# Shaping a minibinder against TusB

The target was the sulfur relay protein TusB from Pseudomonadota.

Target sequence: MLHLLSQLPLQAAVIERIGSGDDVVLMDGAVCAALAGHSGNDLLRQLLTQSCKVYALQEMLLVHGVELQRLLAGVESVDYTGLVELTVRNPVIHSWC

Starting binder: SNLEEKFKEVMEEQSKKYPDMSPEIKEIAMGMFEAYMEKKGEDKLSDEELIDILRRIMNMQFN

Predicted complex (target, then binder):
């Protein structure tokens, strides 16, 4: 299952509904939660601990001035091509408000 | 192409339905469309499946 997160703050209730091993993409303002030291890092670590693949959309990292070397360890960047590929691999997509 | 026309129609439709859609969400939809058009390759995503996904992304803030 693919989960799309676009807003801050990240909500623990939403994170708890994400299944073990699911794909997660941070986009829009939510990419800032992936900056190492951000208050949202604890919830992202929770996802990583349950073997989720956590991505931050590269174009939104650029918009928000988040350098790739400052991403929380374990979070990867993905470009628009990679996002299309994630939608191919995940027929079920959930977008969270 | 026919897909380009469909995408333009969907962008107009979604912008009218959701006038408060953020510019960033529109940018994401356009970027995915362009990436799909450049990389017609290996994946099995159909034109219609792509258009459906782009609609979902553009309305995600409202549903």
């Amino acid at each position: 299952m693919l989960h799309l997160l676009s807003q801050l703050p990240l909500q623990a209730a939403v994170i708890e509904r994400i299944g073990s091993g699911d794909d997660v993409v941070l986009m829009d303002g939510a990419v800032c939660a992936a900056l190492a030291g951000h208050s949202g890092n604890d919830l992202l670590r929770q996802l990583l601990t349950q073997s989720c693949k956590v991505y931050a959309l590269q174009e939104m990292l650029l918009v928000h001035g988040v350098e790739l070397q400052r991403l929380l360890a374990g979070v990867e960047s993905v470009d628009y091509t990679g996002l299309v590929e994630l939608t191919v691999r995940n027929p079920v997509i959930h977008s969270w408000c | 192409s026919n897909l380009e026309e469909k995408f333009k129609e969907v962008m107009e439709e979604q912008s009218k339905k959701y006038p408060d859609m953020s510019p960033e969400i529109k940018e994401i939809a356009m970027g995915m469309f362009e990436a799909y058009m450049e990389k017609k390759g290996e994946d099995k995503l159909s034109d219609e499946e792509l258009i459906d996904i782009l609609r979902r992304i553009m309305n995600m803030q409202f549903n």

All structures and effects on binding described here were computed predictions, not laboratory measurements.

## Helix 2 and its neighbours

In round 1, the binder substitutions Glu24→Lys and Tyr36→Leu were predicted to be very harmful to binding. On helix 2, Glu24 had rested against target Met60, near the like-charged target Asp28, while Tyr36 had grazed target Val84. Lysine might have relieved the repulsion, but the variant could not be placed reliably, leaving the loss unexplained. The starting binder remained the incumbent, the best design so far.

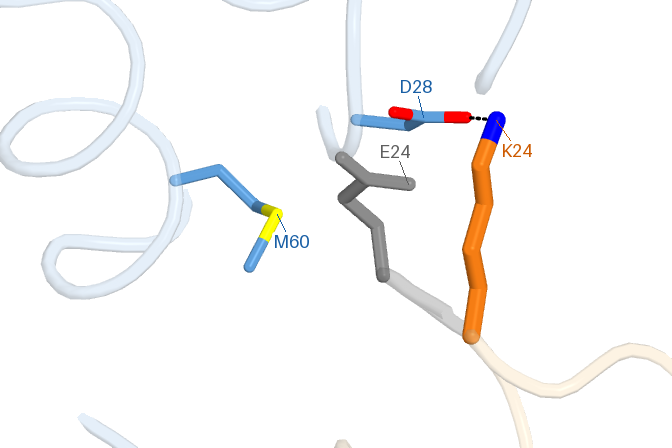
Glu24→Lys, with the old side chain gray, the new one orange, and target Asp28 and Met60 blue. The close-ups each come from a single predicted structure, whose polar contacts are dashed; the description keeps to bonds found in a majority of the models.

In round 2, Ile25→Asn, Glu27→Trp, Met32→Tyr and Asn63→Ile were estimated to diminish binding sharply. Binder Met32 had lain against target Leu83 and Val84, a nonpolar patch that may suit a flexible chain better than a rigid ring. No dependable complex emerged to test that idea.

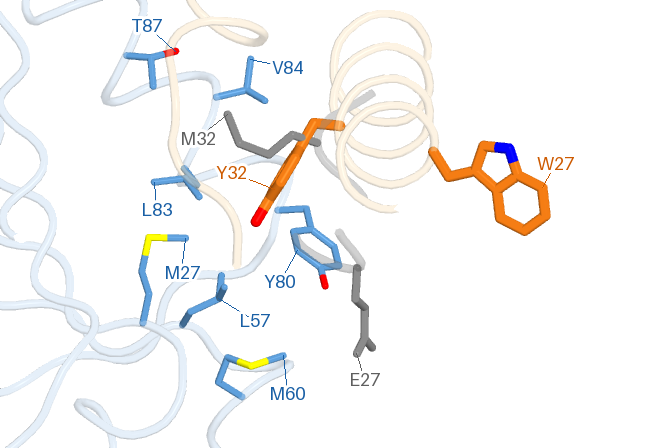
Met32→Tyr and Glu27→Trp, with target Met60, Tyr80, Leu83 and Val84.

When round 3 introduced Gly31→Tyr, Met32→Trp, Asp43→Ile and Ile57→Tyr into the incumbent, predicted binding was greatly weakened and the pose became uncertain. Binder Gly31 had skimmed target Tyr80, and Ile57 had met target Leu4. Three new aromatic side chains may have overcrowded this face.

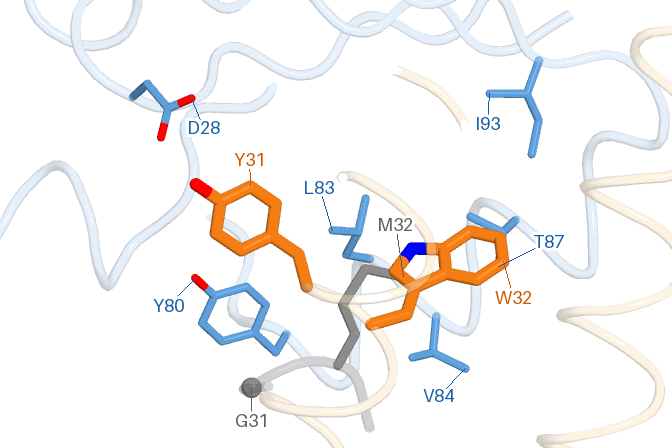
Met32→Trp and Gly31→Tyr, with target Tyr80, Leu83, Val84 and Thr87.

In the round 4 variant, carrying Glu24→Asp, Ile28→Glu, Met32→Ile and Leu45→His, modelled recognition was far poorer, with no trustworthy placement. Binder Ile28 had nestled among target Met27, Leu57, Met60 and Tyr80, where burying a carboxylate would probably be costly.

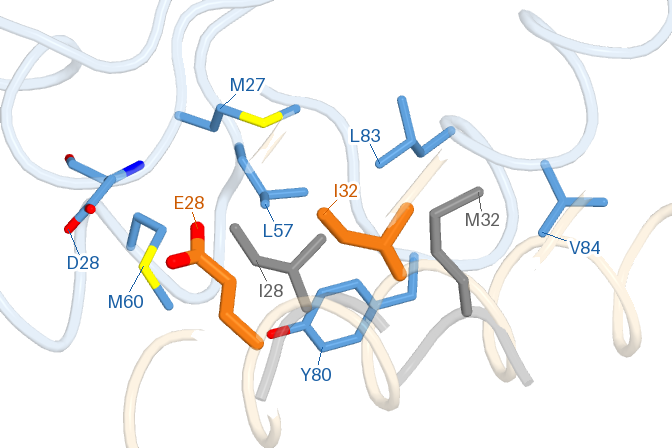
Ile28→Glu and Met32→Ile laid onto the earlier pose, with target Met27, Leu57, Met60, Tyr80 and Leu83.

Round 5 changed the binder by Glu24→His, Leu45→Val, Ile53→Trp and Arg56→Val, and severe predicted impairment followed. On helix 3, Ile53 had contacted target Thr87 and Ile93, and Arg56 had brushed the latter. Tryptophan may have been too large there, although no reliable structure showed it.

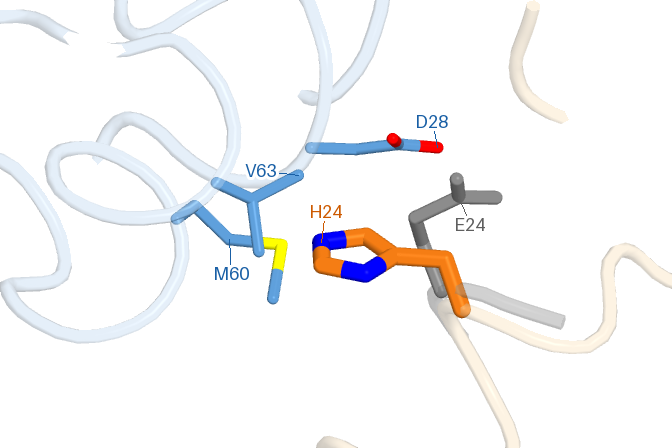
Glu24→His laid onto the earlier pose, with target Asp28, Met60 and Val63.

Given Ile25→Leu, Ala35→Ile, Leu45→Phe and Gln61→Met in round 6, the binder was expected to bind far worse, and it found no convincing pose. Binder Ala35 had sat against target Tyr80 and Thr81, whereas the other three had made only glancing contact. A site that fits a methyl group may lack room for isoleucine.

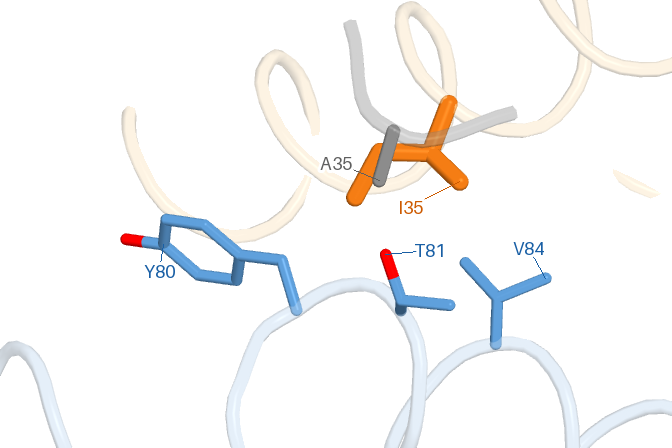
Ala35→Ile, with target Tyr80, Thr81 and Val84.

In round 7, Ala35→Thr and Tyr36→Trp were computed to be strongly detrimental. Both added bulk facing target Tyr80, Thr81 and Val84. Crowding was again plausible, though the binder's position was too uncertain to confirm it.

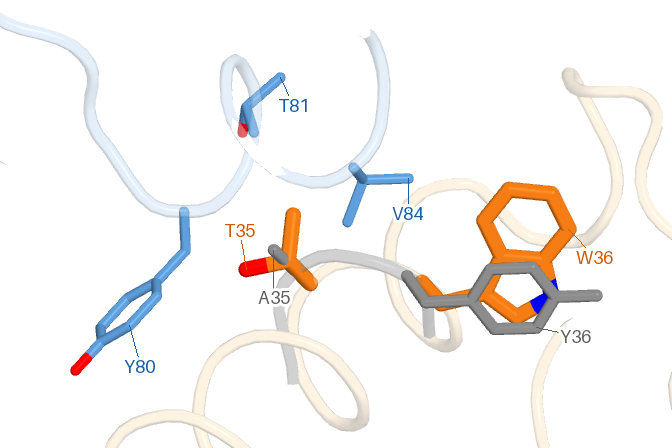
Ala35→Thr and Tyr36→Trp, with target Tyr80, Thr81 and Val84.

## Helix 3 and the target's last strand

In round 8, Glu4→Lys and Met60→Ser were estimated to boost binding greatly. Position 4, on binder helix 1, made no lasting target contact with either side chain. Binder Met60, on helix 3, had leaned on target Leu4, Ser6, Met27 and Ser95. With serine there, the pose shifted: Ser60 lay against target Ile93 and His94, and its backbone hydrogen-bonded to that histidine. It also bonded to target Ser95, both backbone to backbone and through its hydroxyl.

The smaller residue plausibly let the main chain approach the target strand, although it was not tested alone. Binder Glu24 and Ile28 left target Met60, while binder Ser22 and Ile25 reached target Cys97. Both substitutions were carried forward in the new incumbent.

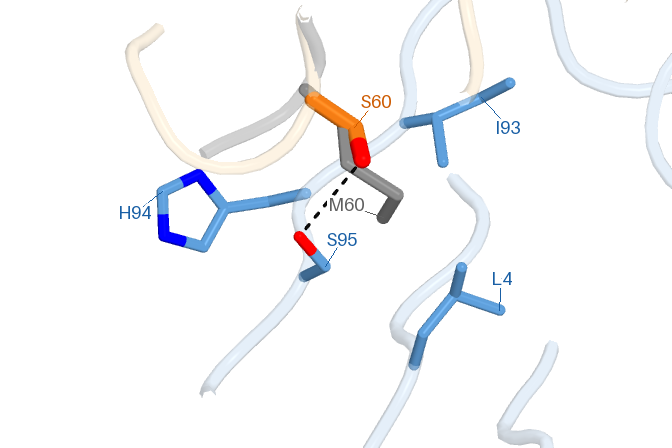
Met60→Ser, with the old binder laid onto the new pose beside target Leu4, Ile93, His94 and Ser95.

When round 9 introduced Lys6→Gln and Ser15→Glu, predicted binding was essentially unchanged. Neither helix 1 position engaged the target before or after. Hydrogen bonds to target Ser95 from the binder's Ser60 side chain and Gln61 backbone disappeared, suggesting that they were dispensable. The incumbent was kept.

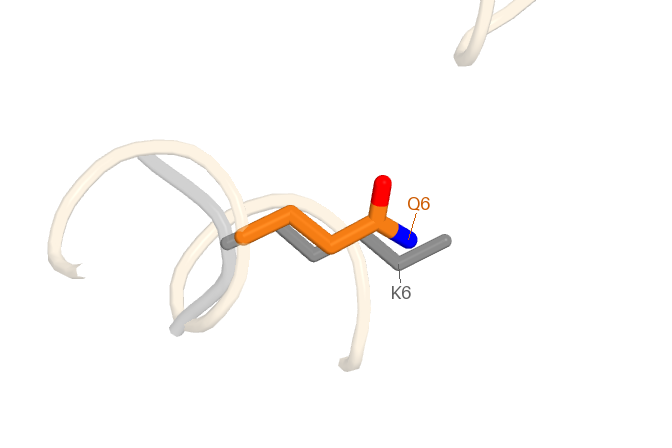
Lys6→Gln, with no target residue near enough to draw.

In the Met32→Gln and Arg56→Met variant of round 10, computed recognition was much poorer, and no credible complex formed. In the incumbent, Arg56 had hydrogen-bonded to the backbone of target Thr87, Asn90 and Pro91, which a methionine side chain cannot do. Glutamine meanwhile put a polar amide at the position facing target Leu83 and Val84. Either change could have explained the loss.

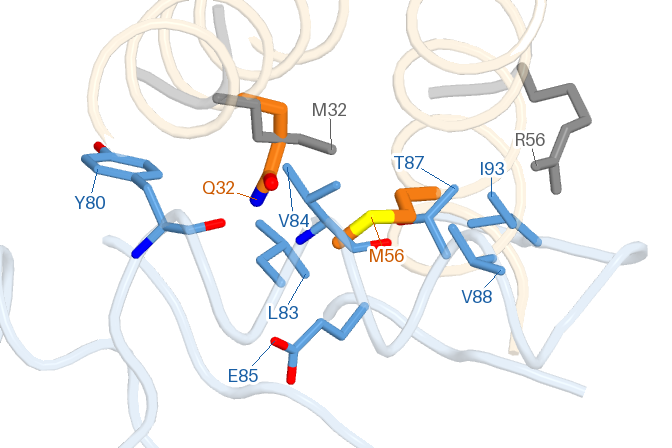
Arg56→Met and Met32→Gln laid onto the earlier pose, with target Leu83, Val84, Thr87 and Ile93.

Round 11 brought Glu24→Ser, Ile25→Met, Lys44→Gly and Gln61→Met, and a large predicted impairment followed. Ser24 gained a hydrogen bond to target Asp28, but Met25 lost isoleucine's contacts with target Ser95 and Cys97, and Met61 only grazed that pair. Backbone hydrogen bonds from binder positions 60 and 61 to target His94 and Ser95, respectively, also vanished. Loosening along the strand may have outweighed the new bond.

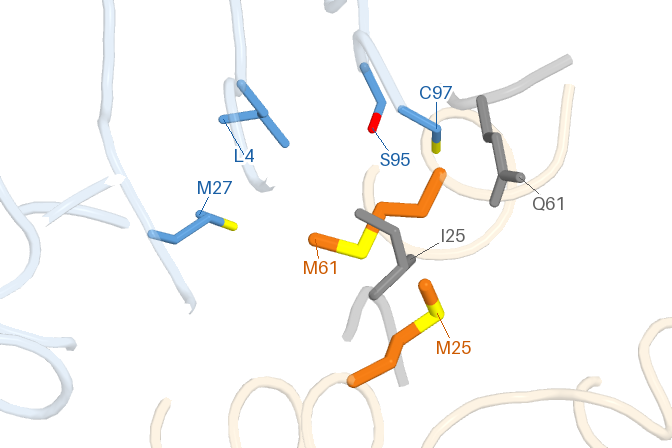
Gln61→Met and Ile25→Met, with target Leu4, Met27, Ser95 and Cys97.

With Met32→Tyr, Ala35→Gln, Arg56→Val and Ser60→Thr in round 12, the binder was expected to bind much worse. Valine could not reproduce arginine's bonds to the target backbone, and threonine added a methyl group beside the target strand. With helix 2 also altered and the pose unresolved, no single cause could be assigned.

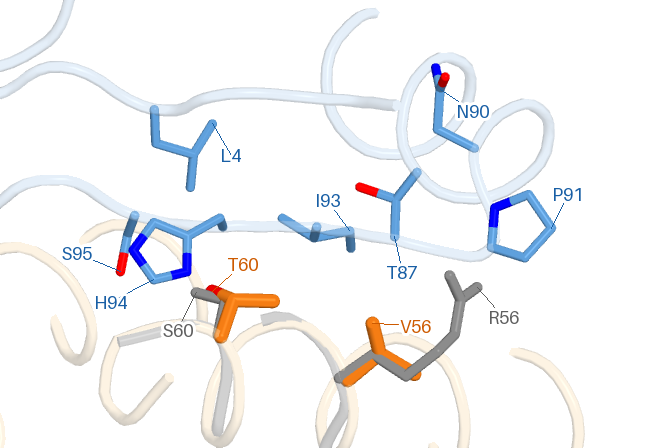
Ser60→Thr and Arg56→Val laid onto the earlier pose, with target Thr87, Asn90, Pro91, His94 and Ser95.

## The target helix around Val84

In round 13, Glu24→Ser, Leu45→Ile, Ile53→Ala and Ile57→Met were predicted to benefit binding. Ser24 replaced a like-charge encounter with a hydrogen bond to target Asp28. In the binder's loop, Ile45 settled onto target Val84, Glu85 and Val88, where leucine had made scant contact. Ala53 kept target Thr87 and added Val88, while position 57 moved from target Thr87 and Ile93 to Leu4 and Leu83.

Binder Met32 also gained target Thr87, and Leu50 gained target Val84, although binder Ser22 and Ile25 released target Cys97. Together these changes suggested a closer fit against the target helix. No one substitution earned the credit, and all four passed into the new incumbent.

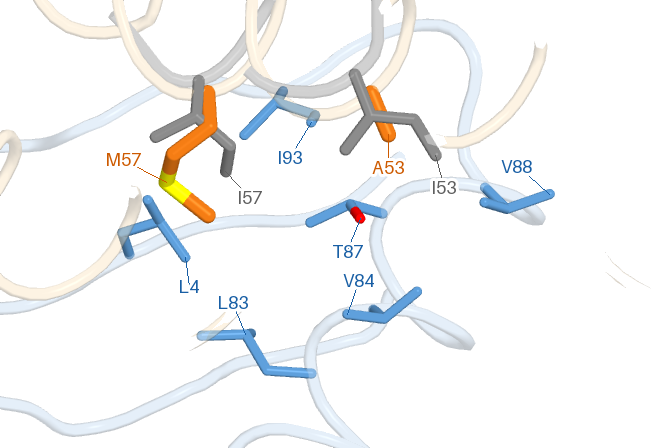
Ile57→Met and Ile53→Ala, with target Leu4, Leu83, Thr87, Val88 and Ile93.

In round 14, Ala35→Leu, Ile45→Trp, Arg56→Leu and Met57→Ile were estimated to reduce binding steeply. Leu35 and Trp45 both reached target Thr81, but the tryptophan gave up target Val88. Leu56 lost the hydrogen bonds to the target backbone, and Ile57 traded target Leu4 and Leu83 for Thr87. The added bulk apparently did not repay those losses.

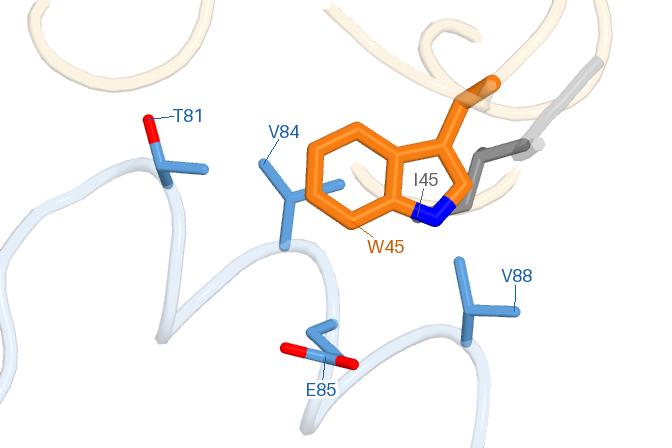
Ile45→Trp, with target Thr81, Val84, Glu85 and Val88.

When round 15 put Met32→Ile, Ile45→Gln, Glu49→Tyr and Leu50→Glu into the incumbent, modelled binding was severely weakened, without a reliable arrangement. Binder Met32, Ile45 and Leu50 had all converged on target Val84. Making two of them polar probably spoiled that hydrophobic cluster.

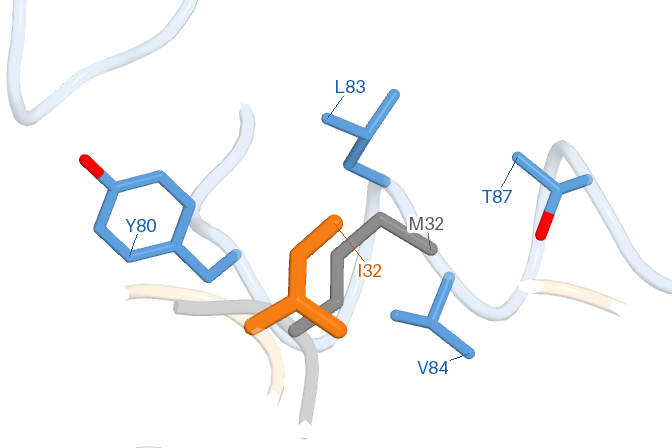
Met32→Ile, with target Tyr80, Leu83, Val84 and Thr87.

In the round 16 variant, with Ile28→Thr, Glu34→Asp, Met57→Phe and Ser60→Ala, predicted recognition was intact but no better, so the incumbent stayed. Ala60 kept the backbone pairing with target Ser95, suggesting that small size mattered more than the hydroxyl. Phe57 retained target Leu4 and Leu83 and added Met27 and Thr87. That may have offset Thr28's loss of target Leu57 and binder Asn63's lost hydrogen bonds to target Ile93 and His94. Binder position 34 stayed outside the interface.

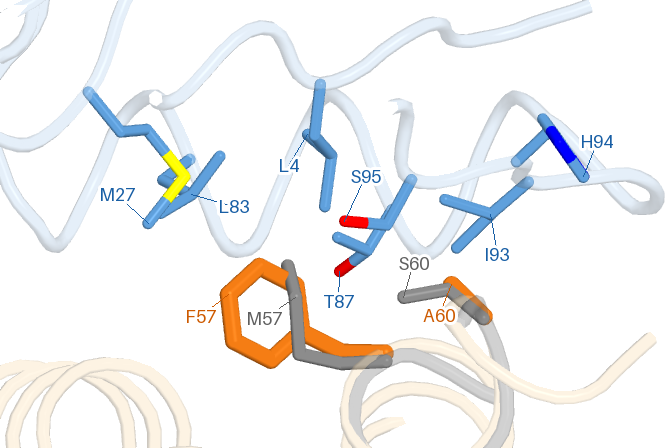
Met57→Phe and Ser60→Ala, with target Leu4, Met27, Leu83, His94 and Ser95.

## The interface as a whole

The best design came from round 13 and was predicted to bind far better than the start. It carried Glu4→Lys, Glu24→Ser, Leu45→Ile, Ile53→Ala, Ile57→Met and Met60→Ser.

Final binder: SNLKEKFKEVMEEQSKKYPDMSPSIKEIAMGMFEAYMEKKGEDKISDEELIDALRRMMNSQFN

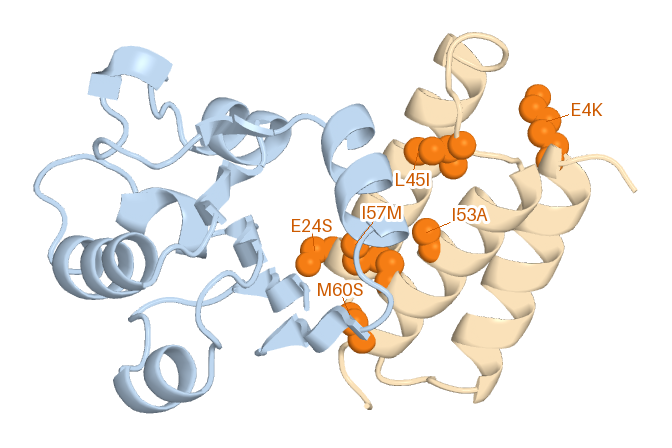
The final complex, with TusB pale blue, the binder pale orange, and side chains differing from the start as orange spheres.

Because substitutions always came in groups, each positional preference remained an inference. The predictions favored serine or alanine at binder position 60, allowing backbone pairing with target Ser95, and arginine at 56, bonding to the backbone of target Thr87 and Asn90. Serine at binder position 24 suited target Asp28, though it did not guarantee a gain.

They also favored nonpolar cover over the target helix from binder Met32, Ala35, Ile45, Leu50 and Ala53. Methionine or phenylalanine at binder position 57 bridged target Leu4 and Leu83, and isoleucine at 28 fitted target Met27 and Tyr80, with threonine tolerated. The predictions disfavored every variant that replaced Met32 or Arg56, enlarged Ala35, or put a negative charge at binder position 28 or 50.